The binder, a nanobody, covered a largely helical surface of tetratricopeptide repeat protein 12 from Ditrysia, where aromatic and aliphatic side chains lay among lysines, an arginine and a few acidic residues. All structures and binding outcomes described here were predicted by computation, and none was measured.

Target sequence: MDKNAWMASVERDAAERAHDKRVRRERAQTLKTRAAKAFRRGDYSGALSCYNKALEQIKDDPTVYCDRALTNVKLKDYQKVFPDCETALRLNEKSYKARIYKAKAHKELEEIDKYEESRKELEEIFPQHKELTDYFLNKKEESEEEN

Starting nanobody sequence: QVQLVESGGGLVQAGGSLRLSCAASGRTSSIAFMGWFRQAQGKEREFVATIVLPIGSTYYTNSVKGRFTISRDDATNTVYLQMNSLKPEDTAIYYCAASRLFERVLGEDEDDYDYWGQGTQVTVSS

A model of the two together, with the target as the first chain:
Amino acid sequence: MDKNAWMASVERDAAERAHDKRVRRERAQTLKTRAAKAFRRGDYSGALSCYNKALEQIKDDPTVYCDRALTNVKLKDYQKVFPDCETALRLNEKSYKARIYKAKAHKELEEIDKYEESRKELEEIFPQHKELTDYFLNKKEESEEEN
Amino acid sequence: QVQLVESGGGLVQAGGSLRLSCAASGRTSSIAFMGWFRQAQGKEREFVATIVLPIGSTYYTNSVKGRFTISRDDATNTVYLQMNSLKPEDTAIYYCAASRLFERVLGEDEDDYDYWGQGTQVTVSS
């Protein structure tokens, strides 16, 4: 039995998996950057498409789920916000963005009890952000042209 | 379009102070966050401080808390970073950044900002 040949095969297989993972993460990052550019110019449908493609490449980045959730807030597709926020919270239970976007969606859907529960959780977990939370949730969203 | 111009960088001895300025011009009425990032040679750009302009709330990275203060002058659309008790590890290019209202909820990530200044060098000698 050649222990050195076996070890080299194991190391090669590990290196190939690491390389493939690196390639997927780089492609996902390219798509995130493209999505952010589309988002900034108000092309929310284009941003959504790029985030969807990024999440085909990687599933373990809570920031992409938060970014897609916000994109759906801008598209006023509030029901689609919740699955992304829940996934982001499973990956990072202390995500302020996931919690505040969830609260925003409840408010816009006029789900008052769930909105108030979400606000209480935000105040308990992020008391240092209370003013920002109140500002974001109470501020009326405006179009790019009005700003 | 928003334009950001930094000033106030330079060379200072450890333990010293500097005050950076960032003047905003253009369509500034919709800016919600202004902040500072820094990039040391060979490292990724990192968050330093941000101010939420409508409410005045400030947030800092842990390594600068108690030493750096971000503030604003609404009359001149200028944001300041007062840097006290400077250390050699504070050496970096400091960038001002700004974000429009309703684009982001929290200004701690580079992706939260739409506009960037050219940067100003801060060097802290031992």
């Amino acid at each position: 039995m050649d222990k050195n040949a076996w070890m080299a095969s194991v190391e090669r297989d590990a290196a190939e998996r690491a390389h493939d993972k690196r390639v997927r993460r780089e492609r996902a990052q390219t798509l995130k950057t493209r999505a952010a550019k589309a988002f900034r110019r108000g092309d929310y449908s284009g941003a959504l498409s790029c985030y969807n493609k990024a999440l085909e490449q990687i599933k373990d980045d809570p920031t992409v789920y938060c970014d897609r959730a916000l994109t759906n807030v801008k598209l006023k597709d509030y029901q689609k916000v919740f699955p992304d926020c829940e996934t982001a919270l499973r990956l990072n239970e202390k995500s302020y963005k996931a919690r505040i976007y969830k609260a925003k969606a409840h408010k816009e859907l006029e789900e008052i009890d769930k909105y108030e529960e979400s606000r209480k959780e935000l105040e308990e977990i992020f008391p240092q952000h209370k003013e920002l939370t109140d500002y974001f949730l109470n501020k009326k969203e405006e179009s790019e042209e009005e700003n | 379009q928003v334009q950001l111009v930094e000033s106030g960088g330079g060379l200072v001895q450890a333990g010293g102070s500097l005050r950076l300025s960032c003047a905003a011009s253009g369509r500034t009425s919709s800016i919600a966050f202004m902040g500072w990032f820094r990039q040391a040679q060979g490292k990724e750009r990192e968050f330093v401080a941000t101010i939420v302009l409508p409410i005045g709330s400030t947030y800092y990275t842990n390594s600068v808390k108690g030493r750096f203060t971000i503030s604003r002058d609404d009359a001149t659309n200028t944001v300041y970073l007062q840097m006290n008790s400077l250390k050699p590890e504070d050496t970096a290019i400091y960038y001002c950044a700004a974000s429009r209202l309703f684009e982001r909820v929290l200004g701690e990530d580079e992706d939260d900002y739409d506009y960037w200044g050219q940067g100003t060098q801060v060097t802290v000698s031992s």

Residues were numbered sequentially along each chain. In the starting binder's CDR2, V52, P54, I55 and Y59 together covered target H129, E131, L132 and Y135, while S57 formed a hydrogen bond with target E131. In CDR3, V105 rested against target Y96, I100, Y101 and F136, and binder D109 and D112 formed salt bridges with target K97.

The first step, S30D, changed a CDR1 serine that had no lasting contact with the target. Where this mutation was made, predicted affinity was preserved. The aspartate found no steady partner either, which probably explained why the added charge mattered so little. The starting design was retained.

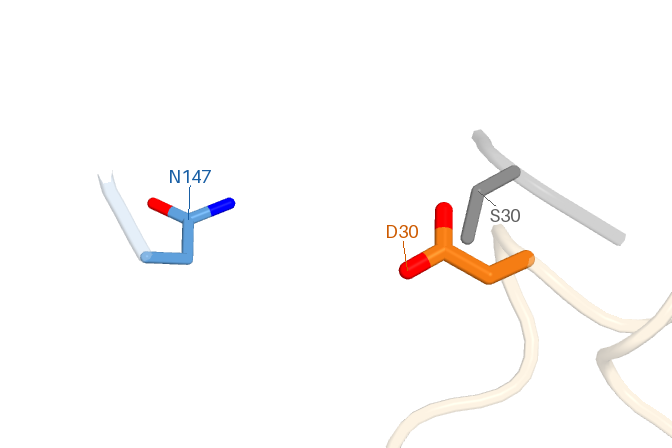
S30D is shown near target N147, with the old side chain in gray, the new one in orange and the target in blue. Here and below, any dashes link polar atoms that lie close in one sampled model; only those that persist from model to model count as bonds in the text.

The second step, Y113F, removed the hydroxyl from a CDR3 tyrosine that only grazed target R40. With Y113F, the binder ranked alongside the starting design in predicted binding. The phenylalanine made the same marginal contact, suggesting that the hydroxyl contributed little, and the mutation was not kept.

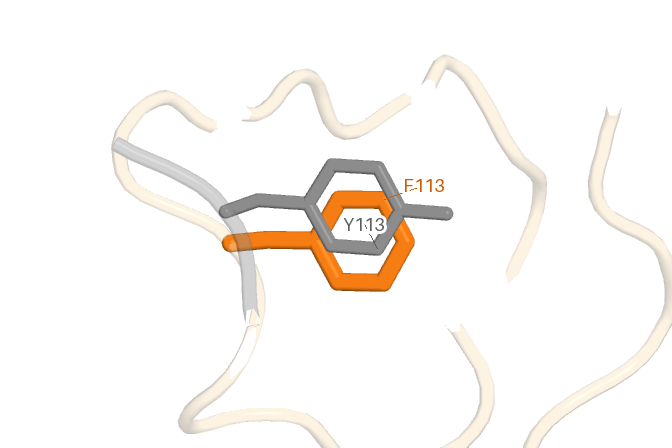
Y113F is shown with no target residue close enough to be drawn.

The third step, R104Y, replaced a CDR3 arginine that lay against target F39, close to the like charge of target R40. Relative to the starting design, the mutation made the modelled interaction stronger. The binder shifted, and the tyrosine settled among target L70, I100, Y101, K104 and F136. Binder E108 gained a hydrogen bond to target H129, although binder V105 lost some packing. Relief of repulsion and burial of the ring may both have helped. R104Y was carried forward.

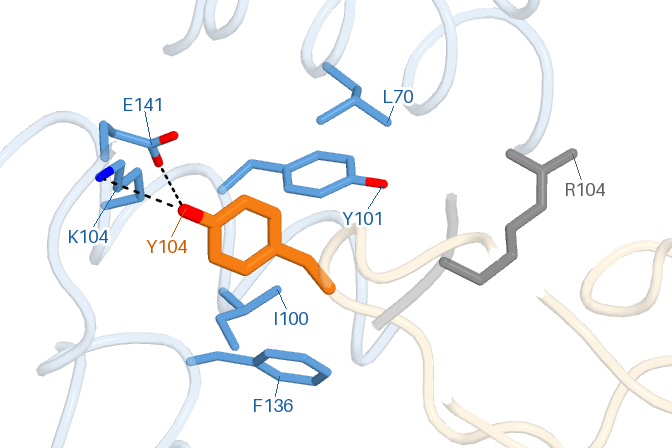
R104Y is shown among target L70, I100, Y101, K104 and F136, with the old binder laid onto the new pose.

The fourth step, Y104L, put a leucine in place of the tyrosine lodged in that cluster. With leucine swapped in, the design ended up a far weaker binder in the prediction. The leucine only brushed target L70 and Y101, and the hydrogen bond from binder E108 disappeared. Hydrophobicity alone seemed insufficient, perhaps because the shorter side chain lacked the reach. Tyrosine stayed.

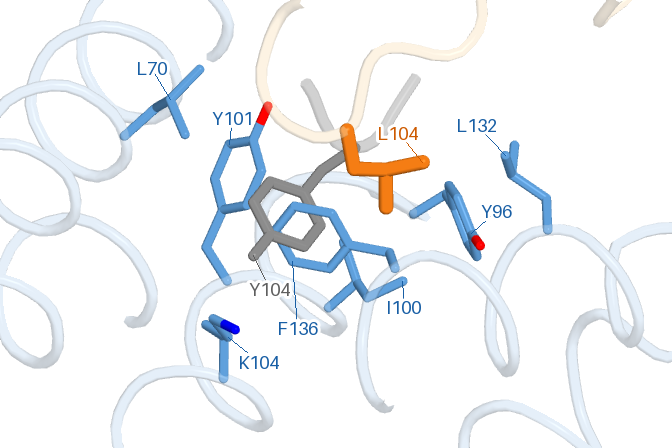
Y104L is shown with surrounding target residues, including L70, I100, Y101 and F136.

The fifth step, I55W, enlarged a CDR2 isoleucine that touched target E131, L132 and Y135. Where this mutation was made, computed affinity fell steeply. Tryptophan touched the same residues, so the contacts did not explain the loss, though a bulky, rigid ring may have fitted this stretch of helix less well. Isoleucine was retained.

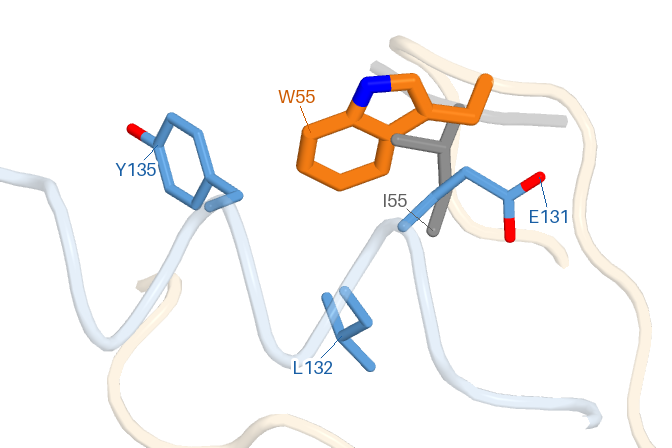
I55W is shown against target E131, L132 and Y135, with the old binder laid onto the new pose.

The sixth step, E108H+D114Q, removed two CDR3 carboxylates. Binder E108 had been hydrogen-bonded to target H129, and binder D114 had formed a salt bridge with target R40. With both mutations, the binder was predicted to rank below the best design so far. The histidine kept a hydrogen bond to target H129 and also leaned against it, whereas the glutamine had no steady contact. The lost salt bridge was a plausible cause, but the two effects could not be separated. Neither mutation was kept.

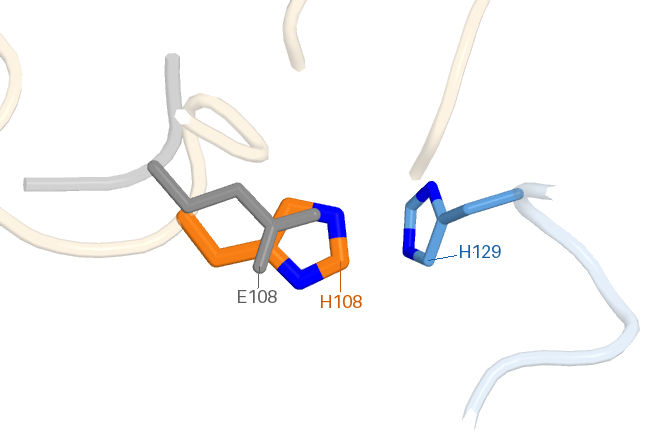
E108H is shown beside target H129.

The seventh step, F33L, altered a CDR1 phenylalanine in slight contact with target L132 and F136. Relative to the best design so far, it made the predicted interaction much weaker. Leucine had no lasting contact with the target, and binder E108 lost its hydrogen bond. So little direct contact hardly accounted for so large an effect, and the ring may instead have supported the neighbouring binding loops. Phenylalanine stayed.

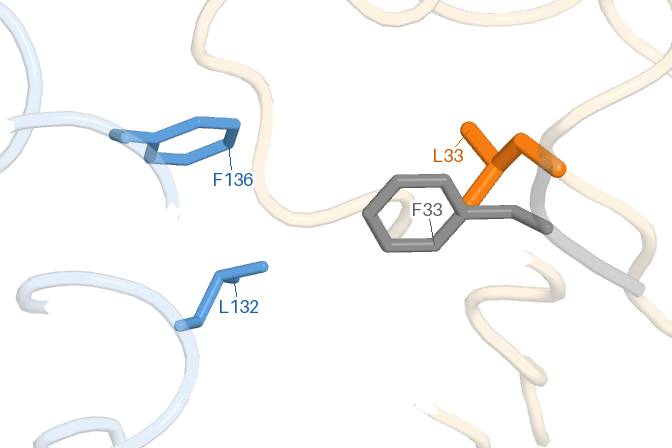
F33L is shown with target L132 and F136.

The eighth step, Y59Q, replaced a CDR2 tyrosine that rested on target H129 and L132. Once glutamine was swapped in, the modelled design ended up a weaker binder. The glutamine still met target H129 and made a hydrogen bond to the backbone of target Q128, but contact with target L132 was lost, as was the bond from binder S57 to target E131. The new hydrogen bond apparently did not repay these losses, and the mutation was dropped.

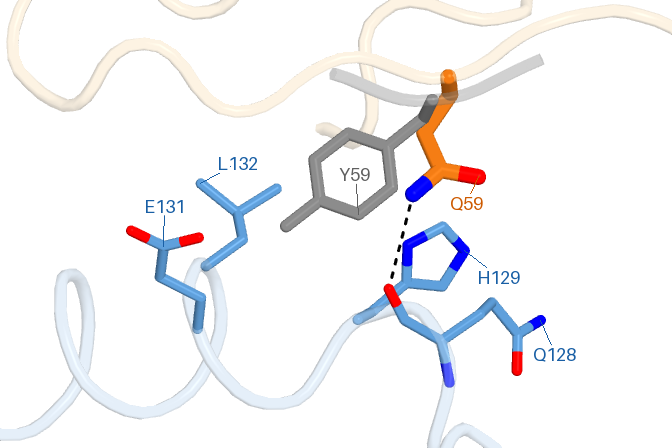
Y59Q is shown with target Q128, H129, E131 and L132.

The ninth step, Y59R, exchanged the same tyrosine over target H129 and L132 for arginine. Where this mutation was made, predicted affinity declined. Arginine only skimmed those residues, and binder S57 and E108 both lost their hydrogen bonds. Together, the two substitutions suggested that the flat ring supplied packing and helped hold CDR2 in position. Tyrosine was retained.

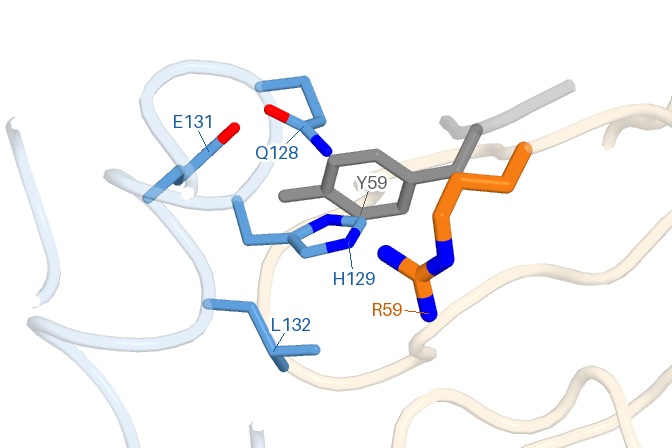
Y59R is shown with target Q128, H129, E131 and L132.

The tenth step, Y104K, replaced the CDR3 tyrosine that sat among target L70, I100, Y101, K104 and F136. With lysine, the binder ranked above the best design so far in predicted binding. The pose shifted, and the lysine lay along target L70 and formed a salt bridge with target D67. Binder L101 gained contact with target F39, and binder E103 a backbone hydrogen bond to target Y101, while the bond from binder E108 was lost. A positive charge thus seemed acceptable here when it reached an acidic partner, whereas the original arginine had sat near target R40. Y104K was carried forward.

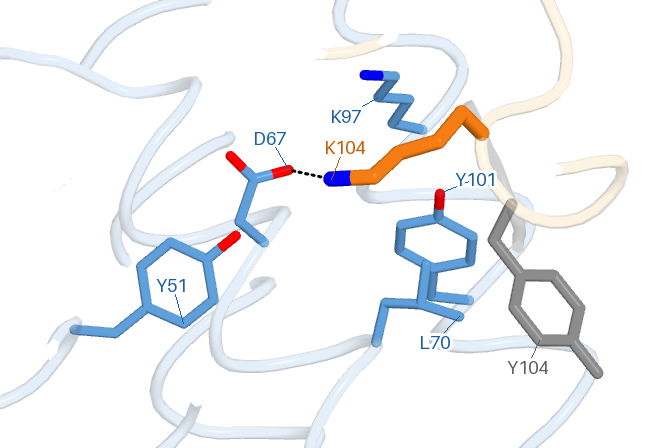
Y104K is shown with target Y51, D67, L70, K97 and Y101, with the old binder laid onto the new pose.

The eleventh step, E103N, changed a CDR3 glutamate that touched target L70, formed a salt bridge with target K74 and made the backbone hydrogen bond to target Y101. Swapping in asparagine left a far weaker binder by prediction. The asparagine made none of those contacts and lay against target F39 instead, while binder L101 lost its hold on target F39 and R40. Both the length and the charge of glutamate probably helped seat the loop, and it was retained.

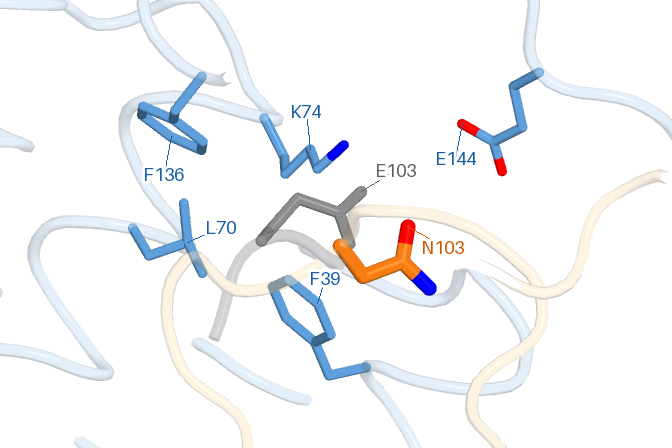
E103N is shown with nearby target residues, including F39, L70 and K74.

The twelfth step was F102L+K104Y, both in CDR3. Binder F102 had touched target Y135, F136 and K139, and binder K104 had engaged target D67 and L70. Relative to the best design so far, the pair made the computed interaction stronger, and both were carried forward. Leucine kept contact with target Y135 and K139, while tyrosine now lay against target F39, R40 and L70. Binder D109 traded its salt bridge with target K97 for one with target K32. This sequence differed from that of the third step only by F102L, so the smaller residue may have allowed the loop and its tyrosine a more favorable seat.

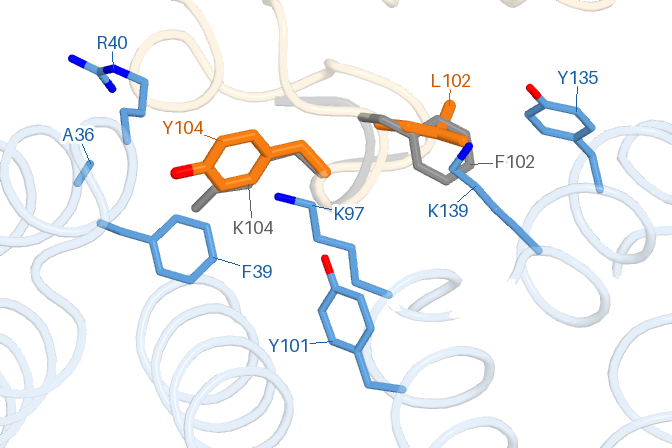
F102L+K104Y is shown with nearby target residues, including F39, R40, Y135 and K139.

The thirteenth step, L102F+Y104A, changed the leucine beside target Y135 and K139 and the tyrosine against target F39, R40 and L70. Where both mutations were made, predicted affinity dropped sharply. Phenylalanine touched target L132, Y135, F136 and K139, but alanine scarcely reached target K97 and Y101. The loss was consistent with a need for a long side chain at binder position 104, although the restored phenylalanine may have shared the responsibility. The pair was discarded.

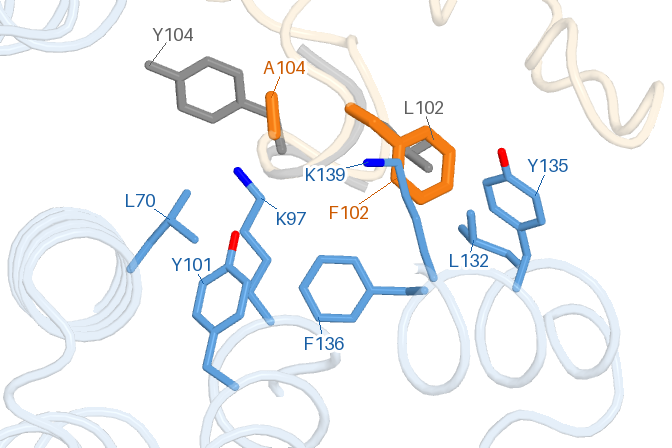
L102F+Y104A is shown with nearby target residues, including L70, K97, Y101, Y135 and F136.

The fourteenth step, L102Y+D114A, replaced the same leucine and the aspartate that formed a salt bridge with target R40. With these mutations, the binder was predicted to rank far below the best design so far. The pose shifted, leaving the tyrosine in only glancing contact with target R40, E145 and N147, and the alanine just grazing target R40. Binder E103 lost its contacts with target L70 and Y101. The larger ring may have unseated the loop, though this step alone could not distinguish the two mutations. Neither was kept.

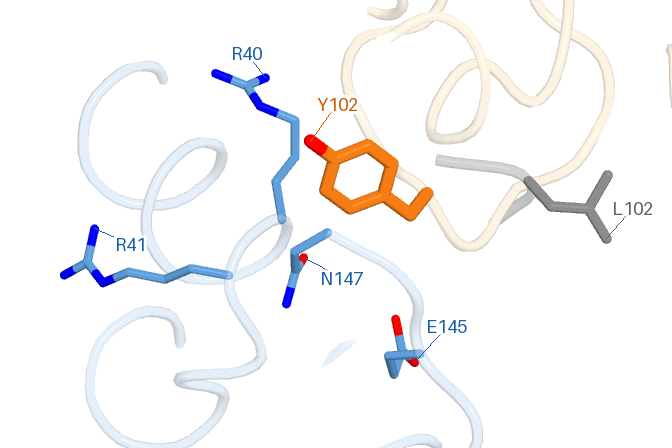
L102Y is shown with target R40, R41, E145 and N147, with the old binder laid onto the new pose.

The fifteenth step, V105L, lengthened a CDR3 valine nestled against target Y96, K97, I100 and F136. Relative to the best design so far, it made the modelled interaction neither stronger nor weaker. Leucine kept those neighbours and added target Y101 and L132. The site apparently accommodated either aliphatic residue without rewarding the extra contact, and valine stayed.

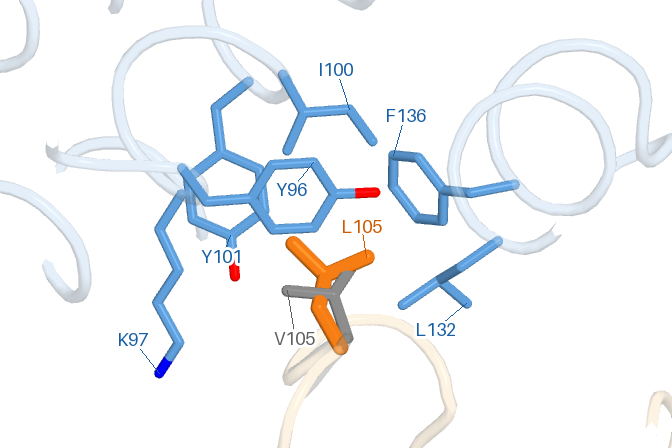
V105L is shown among target Y96, K97, I100, Y101, L132 and F136.

The sixteenth step, D111N+D114A, neutralized two CDR3 aspartates. Binder D111 had made hydrogen bonds to target Q29 and T33, a salt bridge with target K32, contact with target A36 and a backbone hydrogen bond to target R40. Binder D114 had paired with the charge of target R40. With the two swapped in, the design was predicted to bind about as well as the best design so far. Asparagine kept only the contact with target A36 and the backbone bond, and alanine rested against target R40. The lost polar interactions may have been worth little in competition with water. Tolerance of D114A here also pointed toward L102Y as the likelier cause of the loss in the fourteenth step. The pair was not adopted.

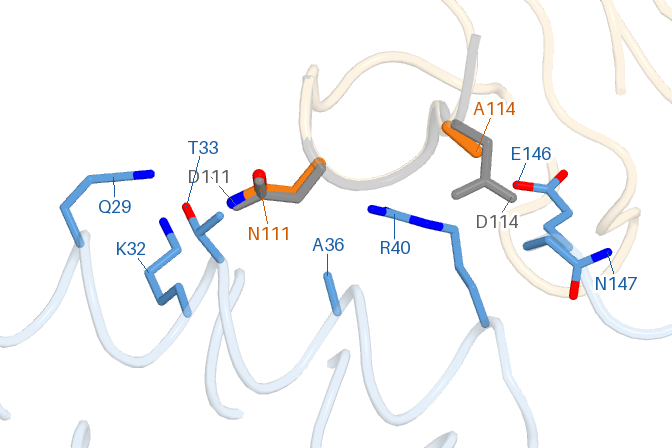
D111N+D114A is shown with nearby target residues, including Q29, K32, T33, A36 and R40.

The best design overall came from the twelfth step and differed from the start by F102L+R104Y. It was predicted to bind far better than the starting nanobody, and its interface was modelled with confidence.

Final nanobody sequence: QVQLVESGGGLVQAGGSLRLSCAASGRTSSIAFMGWFRQAQGKEREFVATIVLPIGSTYYTNSVKGRFTISRDDATNTVYLQMNSLKPEDTAIYYCAASRLLEYVLGEDEDDYDYWGQGTQVTVSS

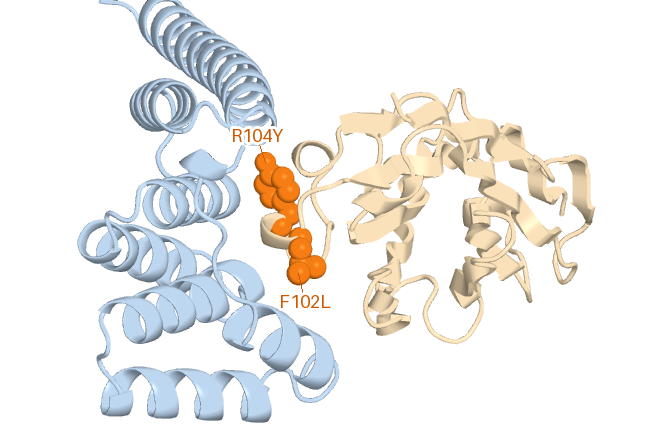
The whole final complex is shown with the target in pale blue, the binder in pale orange and the side chains changed by F102L+R104Y as orange spheres.

Against this target, the predictions favored an interface carried by binder positions 101 to 106 in CDR3, supported by CDR2. They favored leucine at 102 beside target Y135 and K139, glutamate at 103 within reach of target K74, and valine or leucine at 105 against target Y96, I100 and F136. Position 104 did best with a long, polar-tipped side chain that found a suitable partner, either tyrosine with its ring well packed or lysine paired with target D67. Outside CDR3, the predictions favored keeping binder F33, I55 and Y59. They disfavored a shorter residue at 104 or an arginine there near target R40, as well as asparagine at 103, leucine at 33, tryptophan at 55, flexible polar residues at 59 and, less certainly, an aromatic ring at 102. They were largely indifferent to an added charge at binder position 30, the hydroxyl at 113 and the joint loss of the charges at 111 and 114.